Researcher: A tryptophan sits on a helix at this site, beside a patch of nonpolar side chains. The target is an ArnR1-like winged helix-turn-helix domain-containing protein from Nitrososphaerota.

Target sequence: MEKKVSVDIKEIDAVSWQVVERILLIFYEQGSLKKSQIAMKSGLKYTTCMRYLKWLNEKMDFIAFELSSDNRQIQSIQLTSQGISFCKNKIFEKYNVDVKKNNGQLFA

Starting minibinder, 76 residues: LLRELTGLVPKLKVASKRELERFKRMFERMLRVAEARARRYRRMGGRARRETRYWEDVARAARFLIHYAELLIARQ

Predicted structure:
């Protein structure tokens, strides 16, 4: 696992699925973010956000931590290919329902 | 129920394709029930907002887990 320098973060035992989707969507739209950026954009307390990121990394393999060159600190966070695939297929499907009001666009 | 769904995620990750299809059908049934209950409580208005949010979150979890199972099946 990639939580080398992290604070002793208590494992989350019950997620809010709305929060999980929100975090994934933020990464899907923004790409790579620092820890403070994802916490700020998600509107979560920093420690709560870190618990969700740990869960997403460890249990779902939906996010990855990019380490600094010395492997001591998390430099950035992004979706894994699995996380991207998940967001593309499901969030895009949900998004298509909403976008249909604006004019849906499908494959070329 | 939500804690139990959260705990299922690691089991899906290592499940066989056949097991994933069985989980997916279970989540589909759960989704139908949760959506029906959420609609019923929503009609009751503010007195049932907690019940409405609960069943909406169960439905959201079921949709998420159906999609996750589909992704895992496709990778096999």
């Amino acid at each position: 696992m990639e939580k080398k320098v992290s604070v002793d973060i208590k494992e989350i035992d019950a997620v809010s699925w709305q929060v999980v989707e929100r975090i994934l969507l933020i990464f899907y739209e923004q790409g790579s973010l620092k820890k403070s950026q994802i916490a700020m954009k998600s509107g979560l307390k920093y420690t709560t956000c870190m618990r969700y990121l740990k869960w997403l990394n460890e249990k779902m393999d939906f996010i990855a931590f990019e380490l600094s060159s010395d492997n001591r600190q998390i430099q950035s966070i992004q979706l894994t290919s699995q996380g991207i695939s998940f967001c593309k297929n499901k969030i895009f499907e949900k998004y298509n329902v909403d976008v249909k009001k604006n004019n849906g666009q499908l494959f070329a | 129920l939500l804690r139990e769904l959260t705990g299922l995620v690691p089991k899906l990750k290592v499940a066989s394709k056949r097991e994933l299809e069985r989980f997916k059908r279970m989540f589909e049934r759960m989704l139908r029930v949760a959506e029906a209950r959420a609609r019923r409580y929503r009609r009751m208005g503010g007195r049932a907002r907690r019940e409405t949010r609960y069943w909406e979150d169960v439905a959201r979890a079921a949709r998420f887990l159906i999609h996750y199972a589909e992704l895992l099946i496709a990778r096999q």

Modeller: That tryptophan is the target's W17, and the binder meets the site with its first and third helices. All the structures and binding outcomes here are computed, and none is measured.

Researcher: Binder H67, in helix 3, rests against target F86, N89 and K90 and hydrogen-bonds to the backbone of F86 and K90. Can I order H67->F without worrying about losing binding?

Modeller: No, predicted binding drops, and the mutant has no reliable placement. A purely nonpolar ring may suit this partly polar edge poorly. The starting design remains the parent sequence.

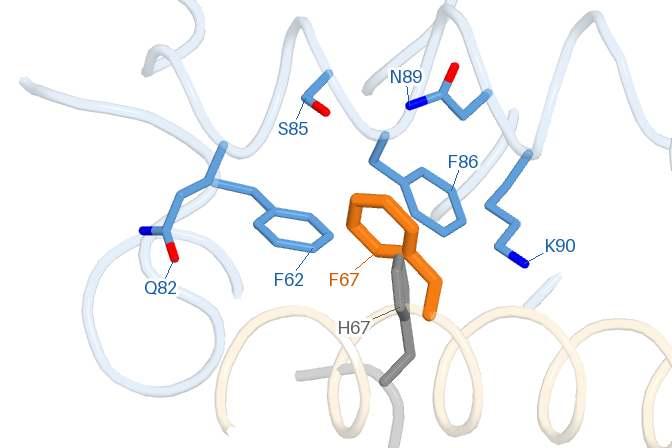
H67->F near target F86, N89 and K90, with the old side chain gray, the new one orange and target residues blue. Here and below, any dashes link polar atoms that lie close in one sampled model; the discussion ignores those that don't recur across predictions.

Researcher: Binder L65, also in helix 3, lies against target W17. If L65->P were built, would it beat the parent sequence?

Modeller: Probably not; it is predicted to fall far short, with no dependable pose. Proline lacks the backbone NH a helix needs, so it may distort this one as well as losing leucine's fit.

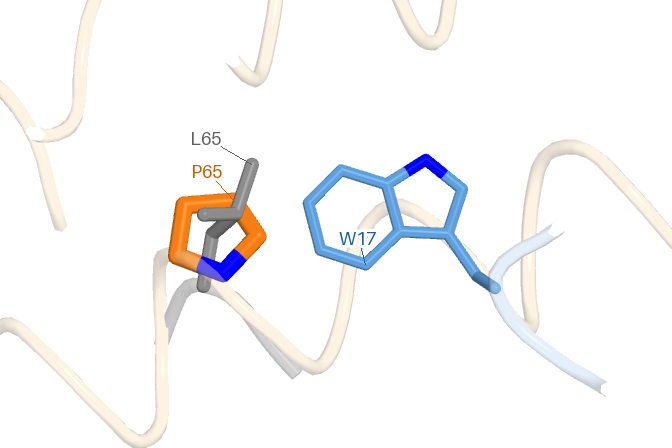
L65->P beside target W17, overlaid on the parent's pose.

Researcher: In the same helix, A61 contacts target W17 and L72 just grazes Q82. Is A61->V/L72->F stronger or weaker?

Modeller: Much weaker, by prediction, and its position is uncertain. Valine might crowd the tryptophan, but either change could be responsible.

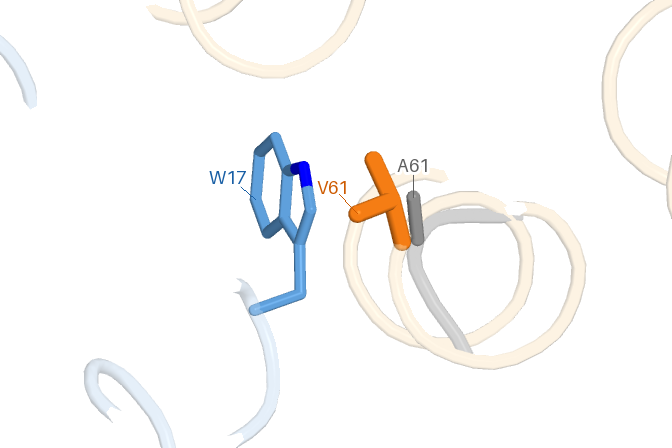
A61->V beside target W17, overlaid on the parent's pose.

Researcher: Does A61->L alone, at that same W17 contact, favour binding or disfavour it?

Modeller: It strongly disfavours predicted binding, and no convincing complex forms. Leucine is nonpolar and comfortable in helices, so the likely problem is lack of room against the target's ring.

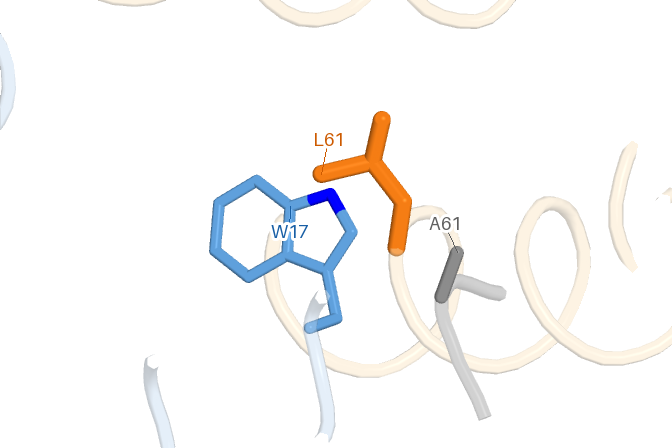
A61->L beside target W17.

Researcher: Back at binder L65, on target W17, is L65->M harmful or helpful?

Modeller: Very harmful in the prediction, which finds no trustworthy pose. Leucine's branched shape may fit better than flexible methionine, though the contacts don't explain so large a loss.

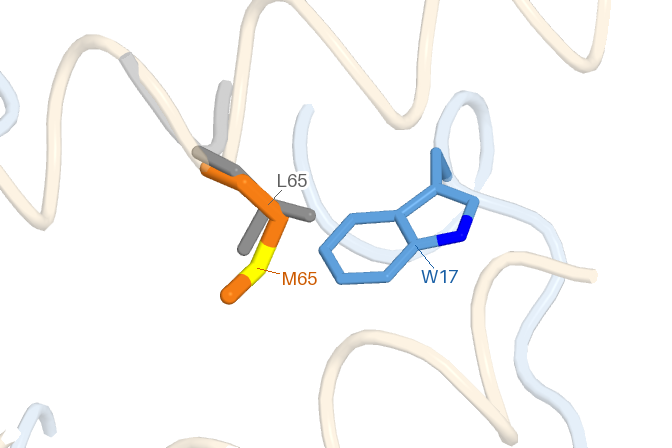
L65->M beside target W17, overlaid on the parent's pose.

Researcher: Binder Y68, in helix 3, covers target M60 and F62, while L72 skims Q82. Can I order Y68->E/L72->F without losing binding?

Modeller: No, expect a steep drop, with the placement unresolved. A charge against nonpolar side chains is plausibly costly, but this mutant can't separate the changes.

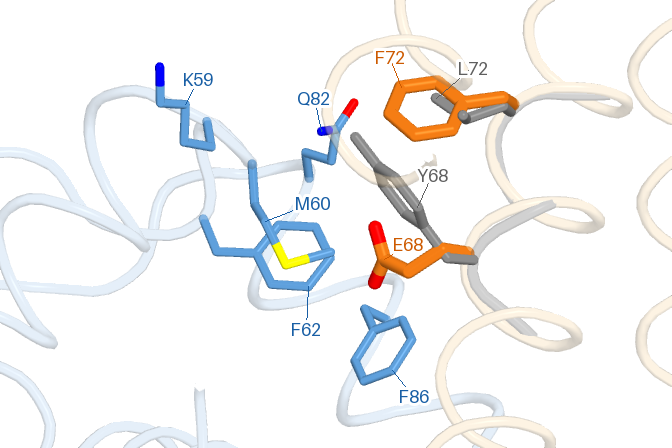
Y68->E/L72->F near target M60, F62 and Q82, overlaid on the parent's pose.

Researcher: Binder F64, in helix 3, nestles among target W17, V20, E21, L24, M60 and F86. R63 has no lasting contact, and Y68 covers M60 and F62. Would R63->Y/F64->L/Y68->Q beat the parent sequence?

Modeller: Probably not; it is computed to fall far short and has no clear pose. Removing both rings may leave the nonpolar patch poorly filled, though no single change can be blamed.

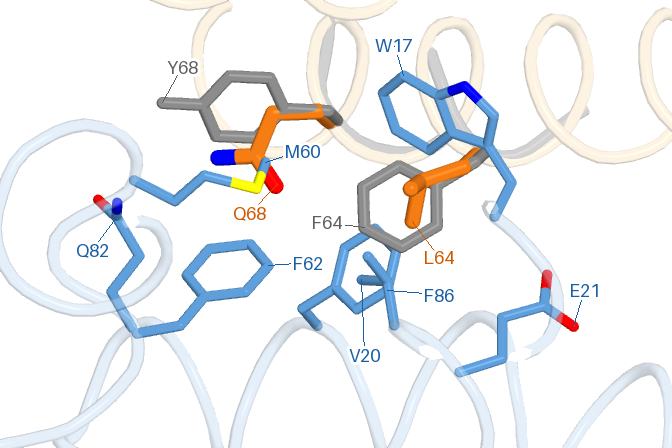
F64->L/Y68->Q near target W17, V20, M60, F62 and F86, overlaid on the parent's pose.

Researcher: In helix 1, T6 touches target D13, A14, V15 and W55 and hydrogen-bonds to the V15 backbone. Is T6->N stronger or weaker?

Modeller: Weaker, as modelled, with an uncertain pose. Threonine offers a hydroxyl for the target's loop and a methyl for packing, a compact pairing that asparagine probably can't reproduce.

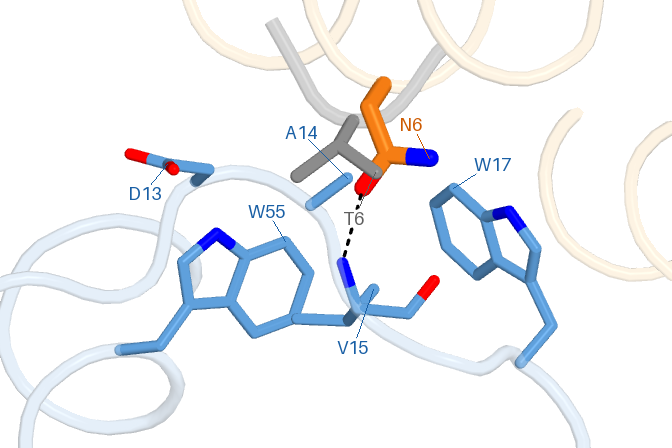
T6->N near target D13, A14, V15 and W55.

Researcher: Take binder A61 on target W17 and F64 in the nonpolar pocket together. Does A61->N/F64->L favour binding?

Modeller: It heavily disfavours it in the prediction, leaving no credible pose. Asparagine could crowd W17 and leucine could underfill the pocket; their shares are unknown.

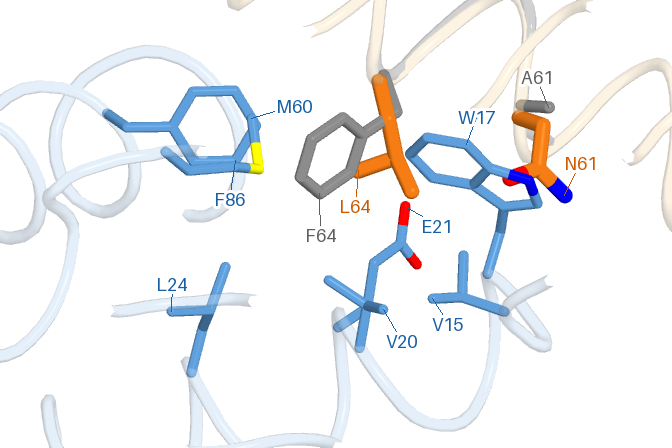
A61->N/F64->L near target W17, V20, L24 and F86, overlaid on the parent's pose.

Researcher: Binder L71, in helix 3, meets target Q82, S85 and F86. With T6 on the loop and F64 in the pocket, is T6->Y/F64->Y/L71->T harmful or helpful?

Modeller: Predicted to be very harmful, with no settled placement. Bulk at the loop, a buried hydroxyl and reduced packing against F86 are all possible causes.

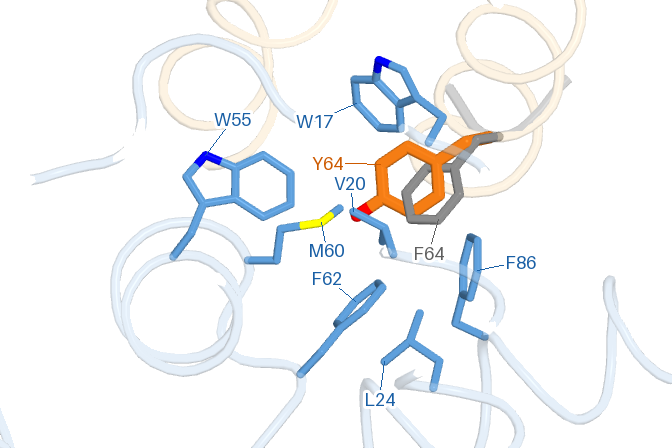
F64->Y among target W17, V20, L24, M60 and F86, overlaid on the parent's pose.

Researcher: Can I safely order Y68->Q alone, replacing the ring on target M60 and F62?

Modeller: No, computed binding falls sharply and the pose is unreliable. This isolates position 68: a polar amide apparently can't replace a broad aromatic face on that nonpolar surface.

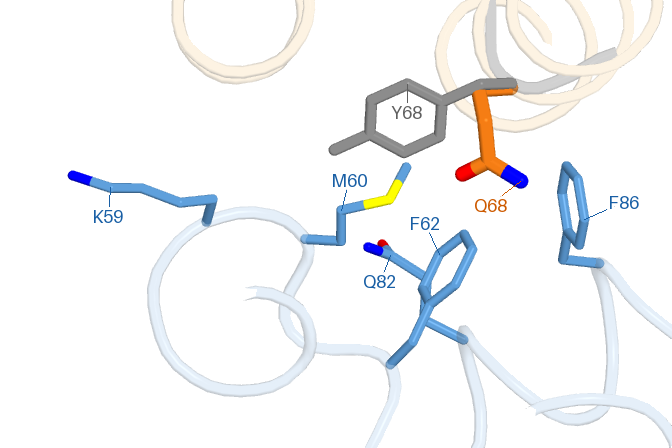
Y68->Q near target M60, F62 and F86, overlaid on the parent's pose.

Researcher: Binder H67 has its hydrogen bonds to the target's F86 and K90 backbone, and R75, further along helix 3, has one to Q82. Would H67->D/R75->Q beat the parent sequence?

Modeller: Most likely yes, the prediction says. D67 lies against F86 and K90 without those hydrogen bonds, and Q75 only brushes Q82, so the bonds seem dispensable. An acid may suit the nearby target lysines, though neither change is isolated. This becomes the parent sequence.

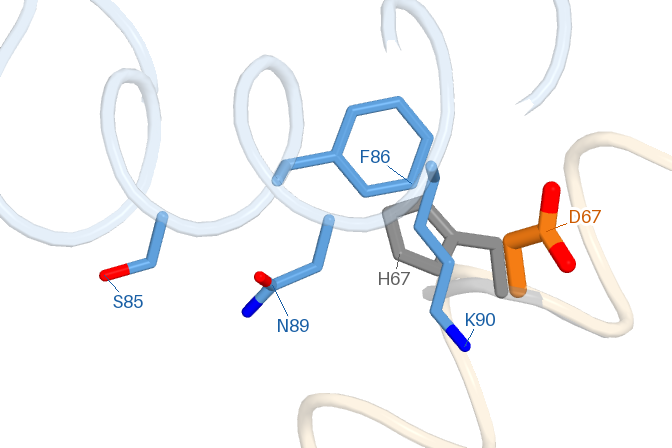
H67->D near target F86, N89 and K90.

Researcher: Binder A61 still contacts target W17. Is A61->G stronger or weaker?

Modeller: Stronger, by prediction. G61 hardly reaches W17, but binder L5 now packs against it, and binder R3 gains a salt bridge to target D13 while losing contact with A14. Glycine usually costs helix stability, but here the extra room may let the binder settle better. It joins the parent sequence.

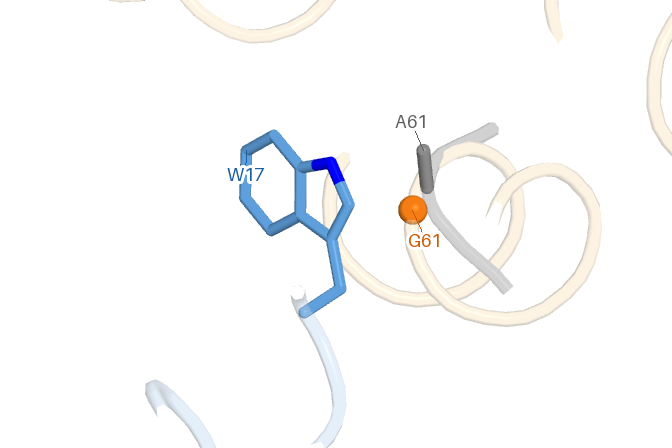
A61->G beside target W17.

Researcher: Binder T6 sits on target D13, A14, V15 and W55, bonded to the V15 backbone. Does T6->W favour binding or disfavour it?

Modeller: It strongly disfavours modelled binding. The new ring reaches target V15, W17, V20, Y52 and W55, but the hydrogen bond and the D13 and A14 contacts vanish. Wider reach evidently doesn't make up for threonine's fit.

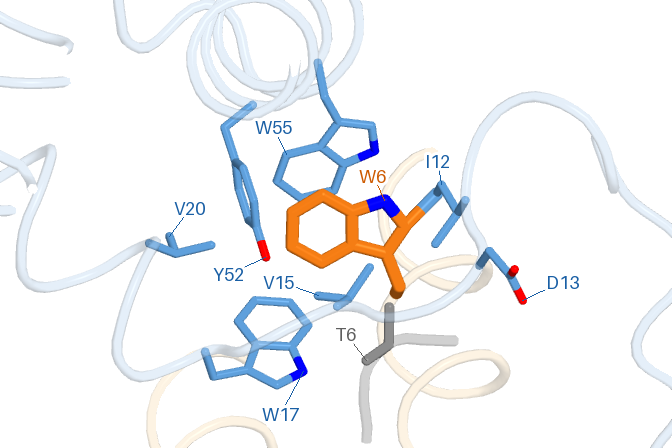
T6->W among target V15, W17, V20, Y52 and W55.

Researcher: V9, in helix 1, touches target W55, K59 and M60. D57, in helix 3, touches S16 and W17 and hydrogen-bonds to the W17 and Q18 backbone. Is V9->T/D57->H harmful or helpful?

Modeller: Very harmful, as computed, with no dependable pose. Aspartate suits backbone NH groups at the start of a target helix, which histidine may not, and threonine adds polarity to a greasy contact. Either could matter.

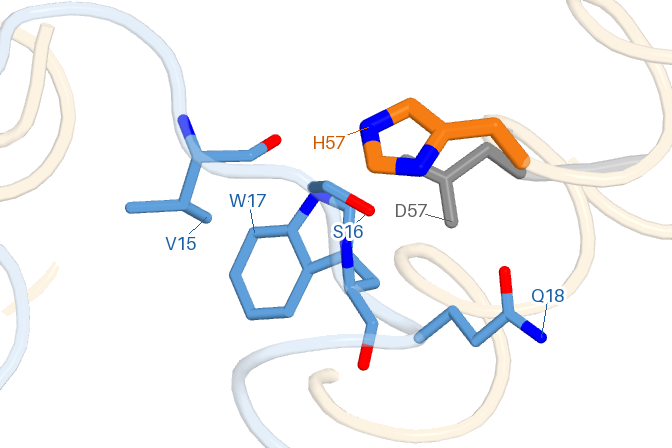
D57->H near target S16, W17 and Q18, overlaid on the parent's pose.

Researcher: With binder V9 on target W55, K59 and M60, and F64 in its pocket, can I order V9->T/F64->Y without worry?

Modeller: No, expected binding drops greatly and the placement is unclear. Both put hydroxyls into largely nonpolar surroundings, where shedding water is probably costly, but neither appears alone.

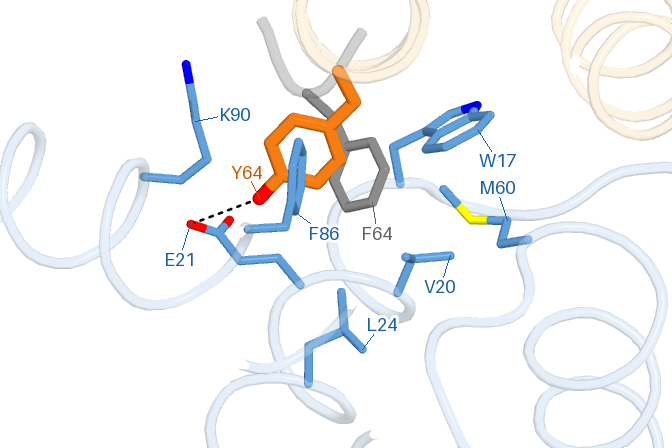
F64->Y among target W17, V20, L24, M60 and F86.

Researcher: L8 in helix 1 and R22 in helix 2 make no persistent target contact, while L71 now touches target Q82 and F86. Would L8->A/R22->A/L71->F beat the parent sequence?

Modeller: Most likely yes, on the prediction. F71 spans Q82, S85 and F86, and binder D57 gains a hydrogen bond to target S16. The ring plausibly covers that helix better, though the alanines, still off the interface, could contribute indirectly. All these changes carry forward.

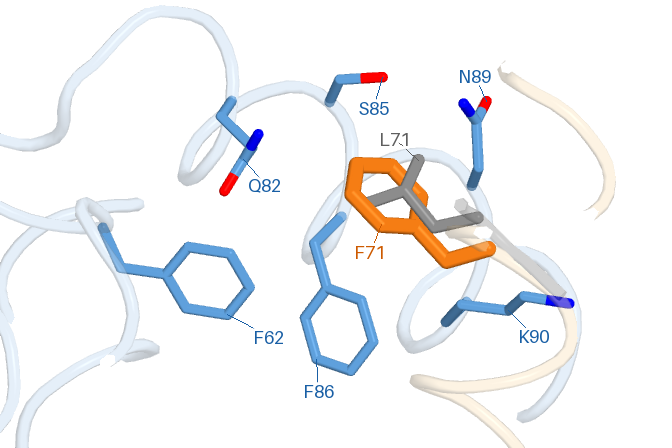
L71->F near target Q82, S85 and F86.

Researcher: Which design comes out best overall?

Modeller: That one, which is the start plus L8->A/R22->A/A61->G/H67->D/L71->F/R75->Q. It is predicted to bind far better than the start, with a confidently modelled interface.

Final sequence: LLRELTGAVPKLKVASKRELEAFKRMFERMLRVAEARARRYRRMGGRARRETRYWEDVARGARFLIDYAEFLIAQQ

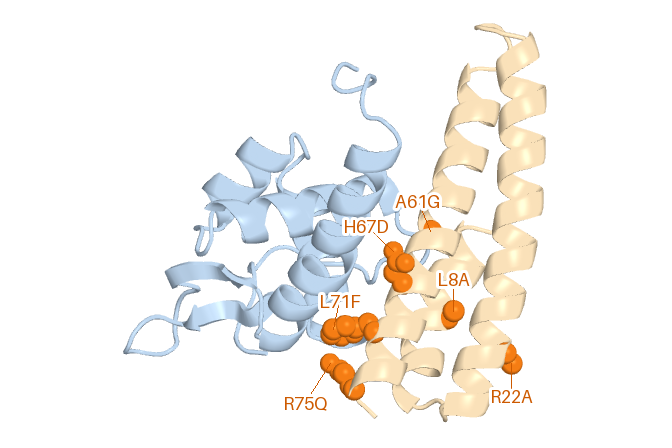
The final complex, with the target pale blue, the binder pale orange and side chains that differ from the start as orange spheres.

Researcher: So what does this target want from a binder?

Modeller: The predictions favour an aromatic strip on helix 3: F64 in the pocket between target W17 and F86, Y68 over M60 and F62, and F71 against Q82, S85 and F86. Only Y68 is probed alone, so the case for the others is less direct. Around target W17, they favour leucine at binder position 65 and as little as possible at 61. On helix 1, compact T6 holds the V15 backbone and nonpolar V9 meets W55 and M60.

Charges belong at the rim. In the final model, binder D57 bonds to target S16 and the W17 and Q18 backbone, while binder R3, D67 and E70 form salt bridges with target D13, K94 and K90 respectively.

The predictions argue against bulk at binder positions 6 and 61, asparagine at 6, proline or methionine at 65, phenylalanine at 67 and trading the ring at 68 for a polar chain. Less certainly, they also discourage hydroxyls at 9 and 64.